Antibody Fv design against a Pseudomonas MGMT family protein

The target is an MGMT family protein from Pseudomonas: MPERKVSASSADLTQESLQTRREAIFLVVAQVPEGHVITYGDVAKLAGLGRSARLVGRILSQLPDGTRLPWHRVIAAGGRISLPIGTVSGNEQRARLRAEGVRIHNDRVDIRRHGWPSGEQS

The starting Fv, numbered sequentially along each chain, is: VH: QVQLVQSGAEVKKPGASVKVSCKAFGYISLLDEIHWVRQAPGQGLEWVGWIIMGIGLTNYAQKFQGRVTMTRDTSISTAYMELSRLRSDDTAVYYCARLDLLEAGIEIWGQGTMVTVSS VL: DIQMTQSPSSVSASVGDRVTIACRASESVYHNLNWYQQRPGKAPQLLIYASSKLHSGVPSRFSGSGSGTDFTLTINSLQPEDFATYYCQQDSFNRLTFGGGTKLEIK

Predicted starting complex, target first:
């Protein structure tokens, strides 16, 4: 009987799949233009991950200090800024968005105006 | 590990264009940014722009908007910077430099390309 | 664009001295501030990233501090190889800006 080669372990395939998903998420976020925003859910959708918004949030929370990825342009469903006012990251996100011309009202961004890829010009 | 090798020195007249190449040797990721930084003789460093290798997205310093174009060819791991309508004050050494999108600070630099613009 | 003001533009010092170089941003850059060393005729080399983190292989006599708009690079006990030009650089995700540089010369 011919011997079959041992396949790569499921742990190896899982690790490769996570790496590919991380790269897809990062490349989507990297494309968000200045003055625009995207939701966690839409990042997942464009990255080919269905509705894995929680995975996007987890992966983005692991970004190293000094990252060049524009994480501040990623917001929650309905345009909500979920990082709390008074936290370092929450204050930074709001300040960076305002500096880019993004309007924030009652801790929400108007996605029709500022959303990417379909947003109107601000 | 990764090395960046740039094209040779150029001498140009005002009004001309120059295109500098930057070839990466070693592993390069689609997430890599290639930055271009110039330095006029006796002067400081000036950031020109960046390009993301995997997607071709660019961003340019406001001073260079409309005069600079950055491109890449991933099949040969090479980035390009083209500067048009050259002036004498564009005389500088032009560096390419590589940064992983997720990192901070530019740690891998090419050797530099001298571009001289004179009548 | 964010303007970076570096001071002093030059400094003379002796081996063994302590030198402090300042960098000010026109608006907050949070901790997104890097320091580079450039020796004559060479490409710049990264010293400090994220305001205060030493790049791999950089001697511990170098340190960085600050956040927001005001940053410093400190070199303790200068060595002969430290006589070079130093640049700060901010990273605002879309666009980067270098300071004007500080030339450190032997006294």

All structures here are computer models, and the binding effects are predicted from them rather than measured.

1. Here is the prediction for VH Ile55Tyr: binding is about level. Isoleucine rests against target Gln31, while tyrosine reaches both Ala30 and Gln31 and hydrogen-bonds to their backbone. Elsewhere, VL gains polar contacts, but VL Asp91 loses its salt bridge to target Arg68. These changes may cancel out, and Ile55 stays.

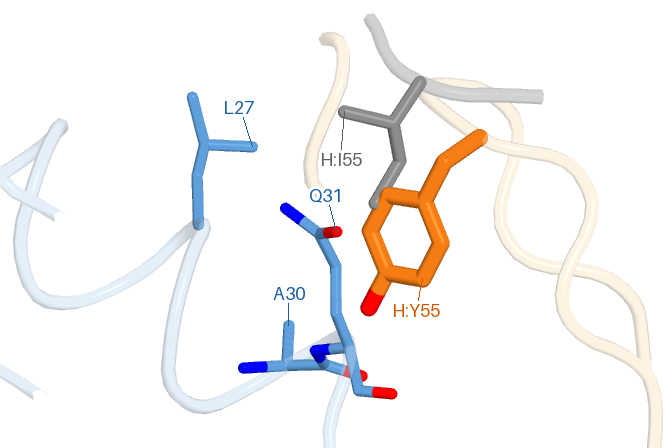
VH Ile55Tyr, with the old side chain in gray, the new one in orange, and target Leu27, Ala30 and Gln31 in blue. Only one of the repeated predictions is pictured each time, with dashes for its possible hydrogen bonds; the discussion ignores those that don't recur across predictions.

2. What happens to predicted binding with VL Asn94Met is that it falls sharply. Asparagine hydrogen-bonds to target Glu34 and Arg73, whereas with methionine the Fv finds no reliable placement. A longer, nonpolar side chain probably suits these charged neighbors poorly. Asn94 is kept.

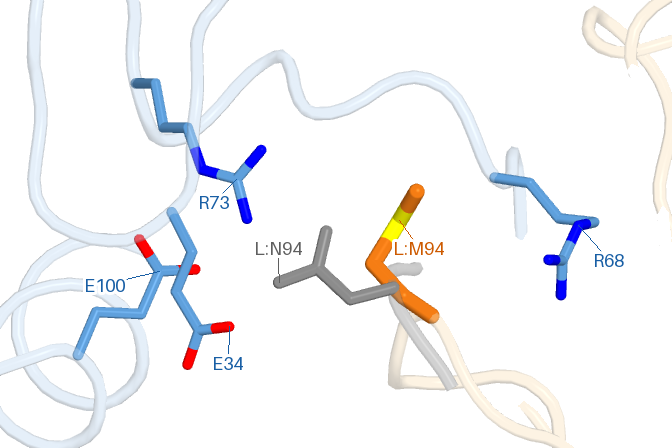
VL Asn94Met with target Glu34, Arg68, Arg73 and Glu100.

3. Carrying VH Gly54Ser, the Fv is predicted to bind better than the starting design. Glycine has no consistent contact, and serine only grazes target Leu27. However, VH Leu30 now meets target Glu23 and VH Leu57 meets target Gln31, while VH Glu33 and Leu101 give up contacts with target Arg68. The benefit may come from the loops settling differently. This becomes the best design so far.

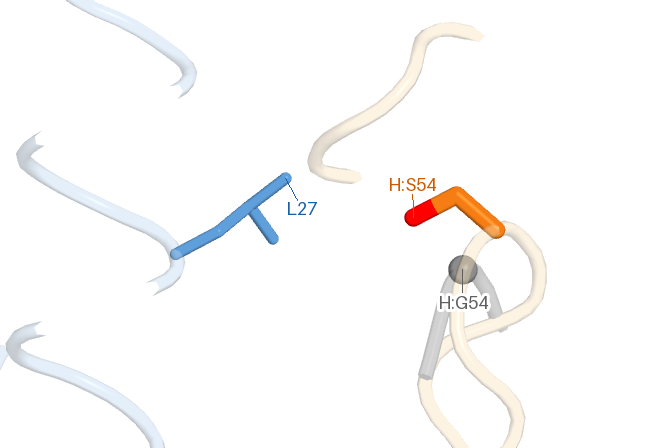
VH Gly54Ser beside target Leu27.

4. The computed call for VL Asn94Asp is that binding is far down. In the best design so far, this asparagine only brushes target Arg73, yet aspartate leaves the complex without a dependable arrangement. The two are similar in size, so the likely trouble is a negative charge near target Glu34 or the loss of a hydrogen-bond donor. The replacement is dropped.

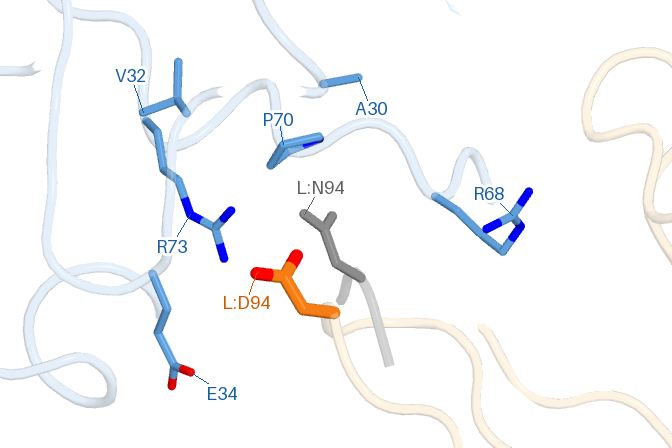
VL Asn94Asp, overlaid on the earlier design's pose, with target residues including Glu34, Arg68 and Arg73.

5. With VH Leu101Pro, modelled binding stays put. Both residues lie against target Leu69. Proline adds backbone hydrogen bonds with target Thr67 and Arg68, but VH Leu102 loses its own bond to Thr67. The loop seems to accommodate the rigid ring by redistributing its contacts, and Leu101 remains.

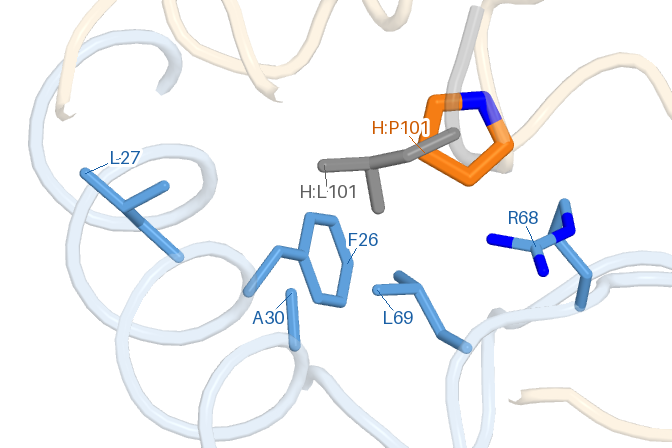
VH Leu101Pro with target Phe26, Leu27, Ala30, Arg68 and Leu69.

6. Carrying VL His55Gln, the Fv is expected to bind like the best design so far. Neither residue makes lasting contact with the target, which plausibly explains why exchanging one polar side chain for another matters little. His55 stays.

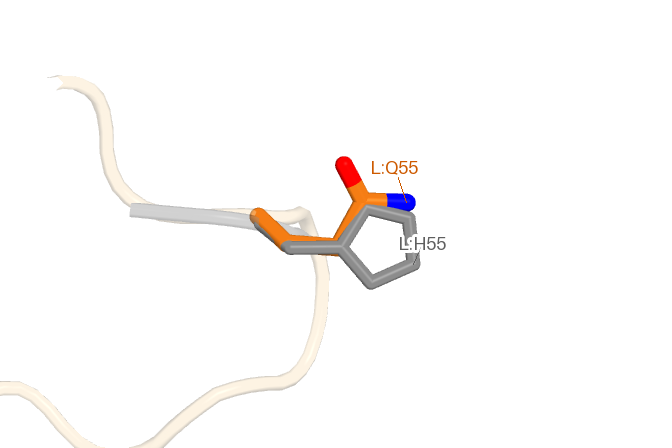
VL His55Gln, with no target residue near enough to draw.

7. Here is the prediction for VH Tyr27Glu: binding is steeply down. Neither side chain steadily touches the target, but the Fv shifts. VH Leu31 loses target Glu23, and VH Leu102 loses target Thr67 and Leu69. The aromatic ring may support the shape of CDR-H1 in a way that a flexible, charged glutamate cannot. Tyr27 is retained.

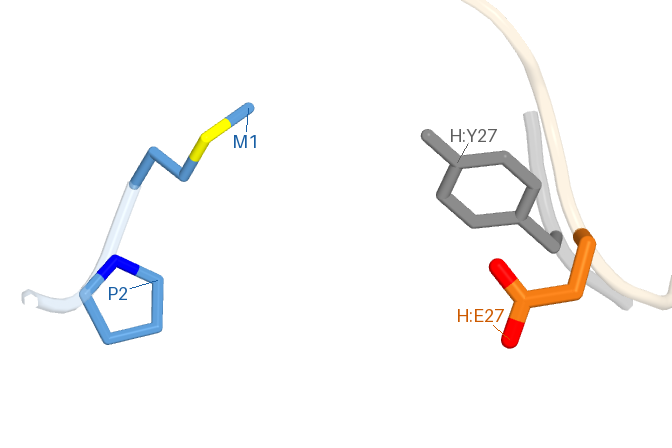
VH Tyr27Glu with target Met1 and Pro2.

8. What happens to computed binding with VH Glu33Asp is that it drops a long way. Glutamate forms a salt bridge with target Arg68, while the aspartate variant has no trustworthy binding geometry. Keeping the charge is therefore not enough in the model. One carbon shorter, aspartate may hold that charge in an unfavorable spot or fill the space poorly. Glu33 stays.

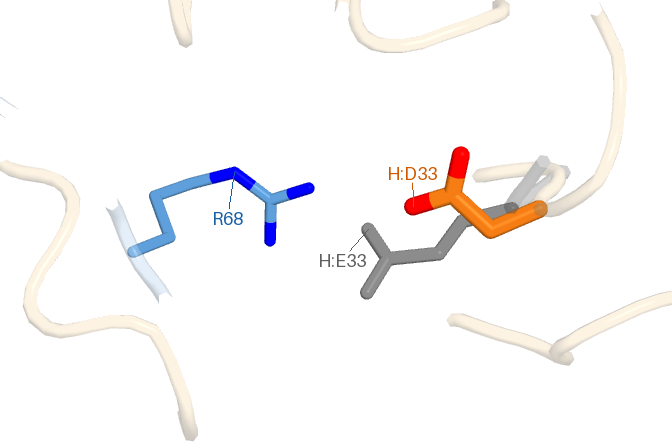
VH Glu33Asp, overlaid on the earlier design's pose, beside target Arg68.

9. Carrying VH Leu31Asn, the Fv is predicted to bind much worse than the best design so far. Leucine nestles against Glu23, Phe26 and Leu27 on a target helix. With asparagine, the model cannot place the Fv with confidence. A polar amide is probably a poor cover for this largely hydrophobic patch, and the leucine is kept.

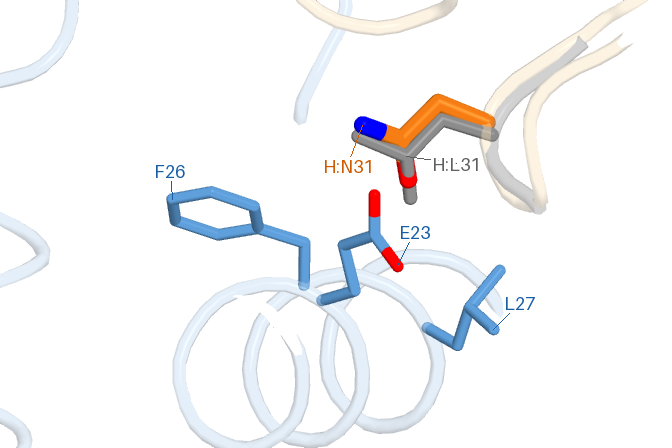
VH Leu31Asn with target Glu23, Phe26 and Leu27.

10. The modelled call for VH Leu99Trp is that binding is essentially flat. Leucine and tryptophan both lean on target Arg68. VH Leu101 gains backbone hydrogen bonds with target Thr67 and Arg68, while VH Leu102 loses its bond to Thr67. There appears to be room for a large ring but little reward for it, and Leu99 remains.

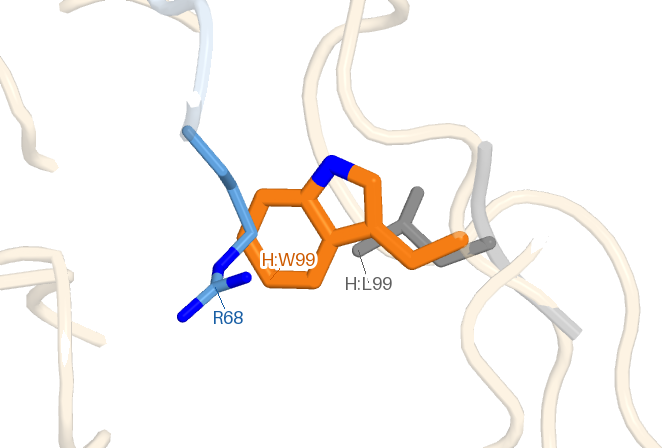
VH Leu99Trp beside target Arg68.

11. With VL Phe93His, predicted binding goes up. Phenylalanine only skims target Arg68, and histidine touches target Glu34 just as lightly. Meanwhile, VH Leu30 loses target Glu23 and VH Leu31 loses target Leu27. The contacts do not explain the gain, although a smaller, polar ring may suit the charged surroundings. This variant becomes the best design so far.

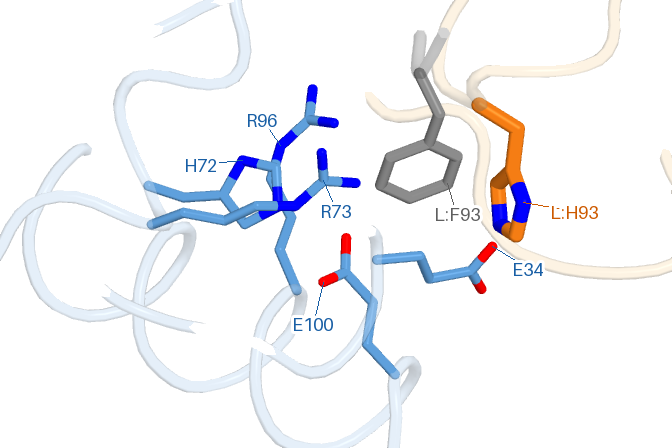
VL Phe93His with target Glu34, His72, Arg73, Arg96 and Glu100.

12. Carrying VH Leu102Val, the Fv is expected to bind better than the best design so far. Valine keeps leucine's contact with target Phe26 and its backbone hydrogen bond to Thr67, trades target Leu69 for Pro64, and loses a backbone bond with Arg68. VH Glu103 also reaches Pro64, and VH Leu30 and Leu31 recover their lost helix contacts. The compact side chain may let the loops sit more snugly. Val102 is carried forward.

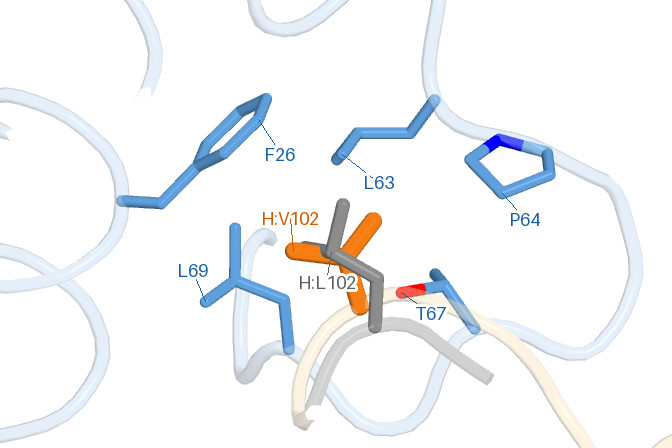
VH Leu102Val with target Phe26, Leu63, Pro64, Thr67 and Leu69.

13. Here is the prediction for VH Ile52Leu: binding is about unchanged. Isoleucine lightly touches target Leu27 and Ala30, and leucine brushes only Leu27. Moving a methyl branch probably matters little where contact is so slight. Ile52 stays.

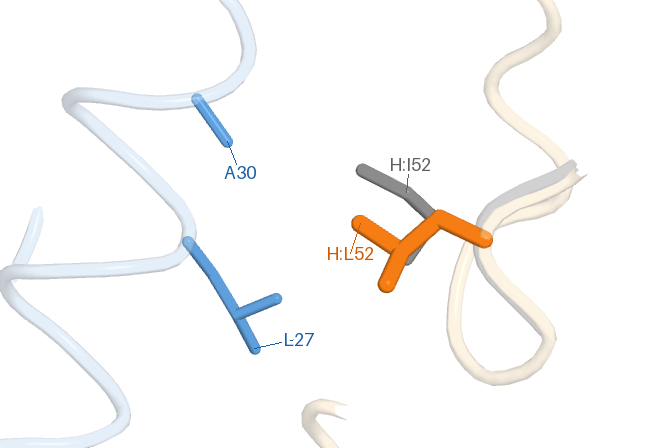
VH Ile52Leu with target Leu27 and Ala30.

14. What happens to modelled binding with VH Glu33Leu is that it holds steady. Leucine gives up the salt bridge and only grazes target Arg68, but VH Glu107 and VL Asp91 now pair with that arginine, apparently compensating. Since leucine is tolerated, aspartate's earlier penalty looks more like a misplaced charge or poor fit than a missing bridge. Glu33 is kept.

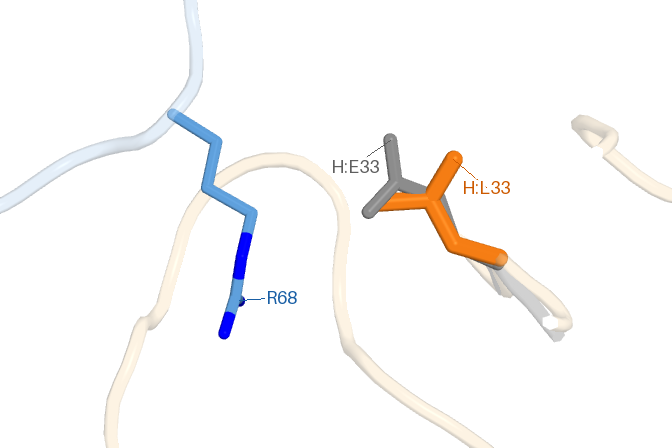
VH Glu33Leu beside target Arg68.

15. Carrying VH Ala104Gly, the Fv is predicted to bind much like the best design so far. Removing the methyl group loosens contact with target Gly66. VH Leu101 gains backbone hydrogen bonds with target Arg68 and Leu69, while some VH packing against target Glu23, Ala30 and Pro64 disappears. The trade seems roughly even, and Ala104 remains.

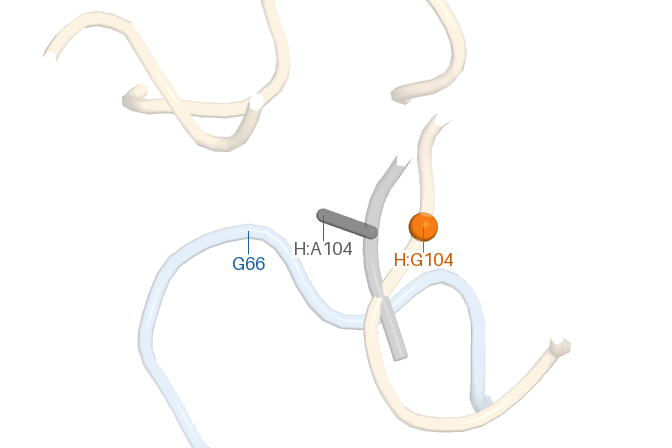
VH Ala104Gly beside target Gly66.

The best design overall combines VH Gly54Ser, VH Leu102Val and VL Phe93His. Its interface is modelled with confidence, and it is predicted to bind far better than the starting Fv.

Its sequence is: VH: QVQLVQSGAEVKKPGASVKVSCKAFGYISLLDEIHWVRQAPGQGLEWVGWIIMSIGLTNYAQKFQGRVTMTRDTSISTAYMELSRLRSDDTAVYYCARLDLVEAGIEIWGQGTMVTVSS VL: DIQMTQSPSSVSASVGDRVTIACRASESVYHNLNWYQQRPGKAPQLLIYASSKLHSGVPSRFSGSGSGTDFTLTINSLQPEDFATYYCQQDSHNRLTFGGGTKLEIK

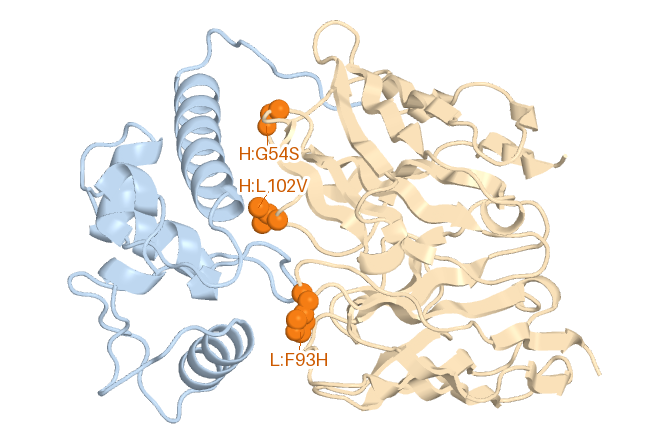
The whole final complex, with the target in pale blue, the Fv in pale orange and the replaced side chains as orange spheres.

Against this target, the predictions favor hydrophobic side chains along the helix from Glu23 to Gln31. VH Leu31 covers target Phe26 and Leu27, with VH Leu30, Ile55, Leu57 and Leu101 on the same helix. At VH 102, between target Phe26 and Pro64, valine is preferred to leucine. Target Arg68 takes an acidic partner, supplied by VH Glu33, although other acidic residues can apparently stand in.

Near target Glu34 and Arg73, the predictions favor polar residues: a neutral, hydrogen-bonding asparagine at VL 94, and histidine over phenylalanine at VL 93. They also favor serine at VH 54 and tyrosine at VH 27, despite little or no direct contact. Extra bulk at VH 55 or VH 99 brings no computed benefit. The choices they argue against are asparagine at VH 31, aspartate at VH 33, glutamate at VH 27, and methionine or aspartate at VL 94.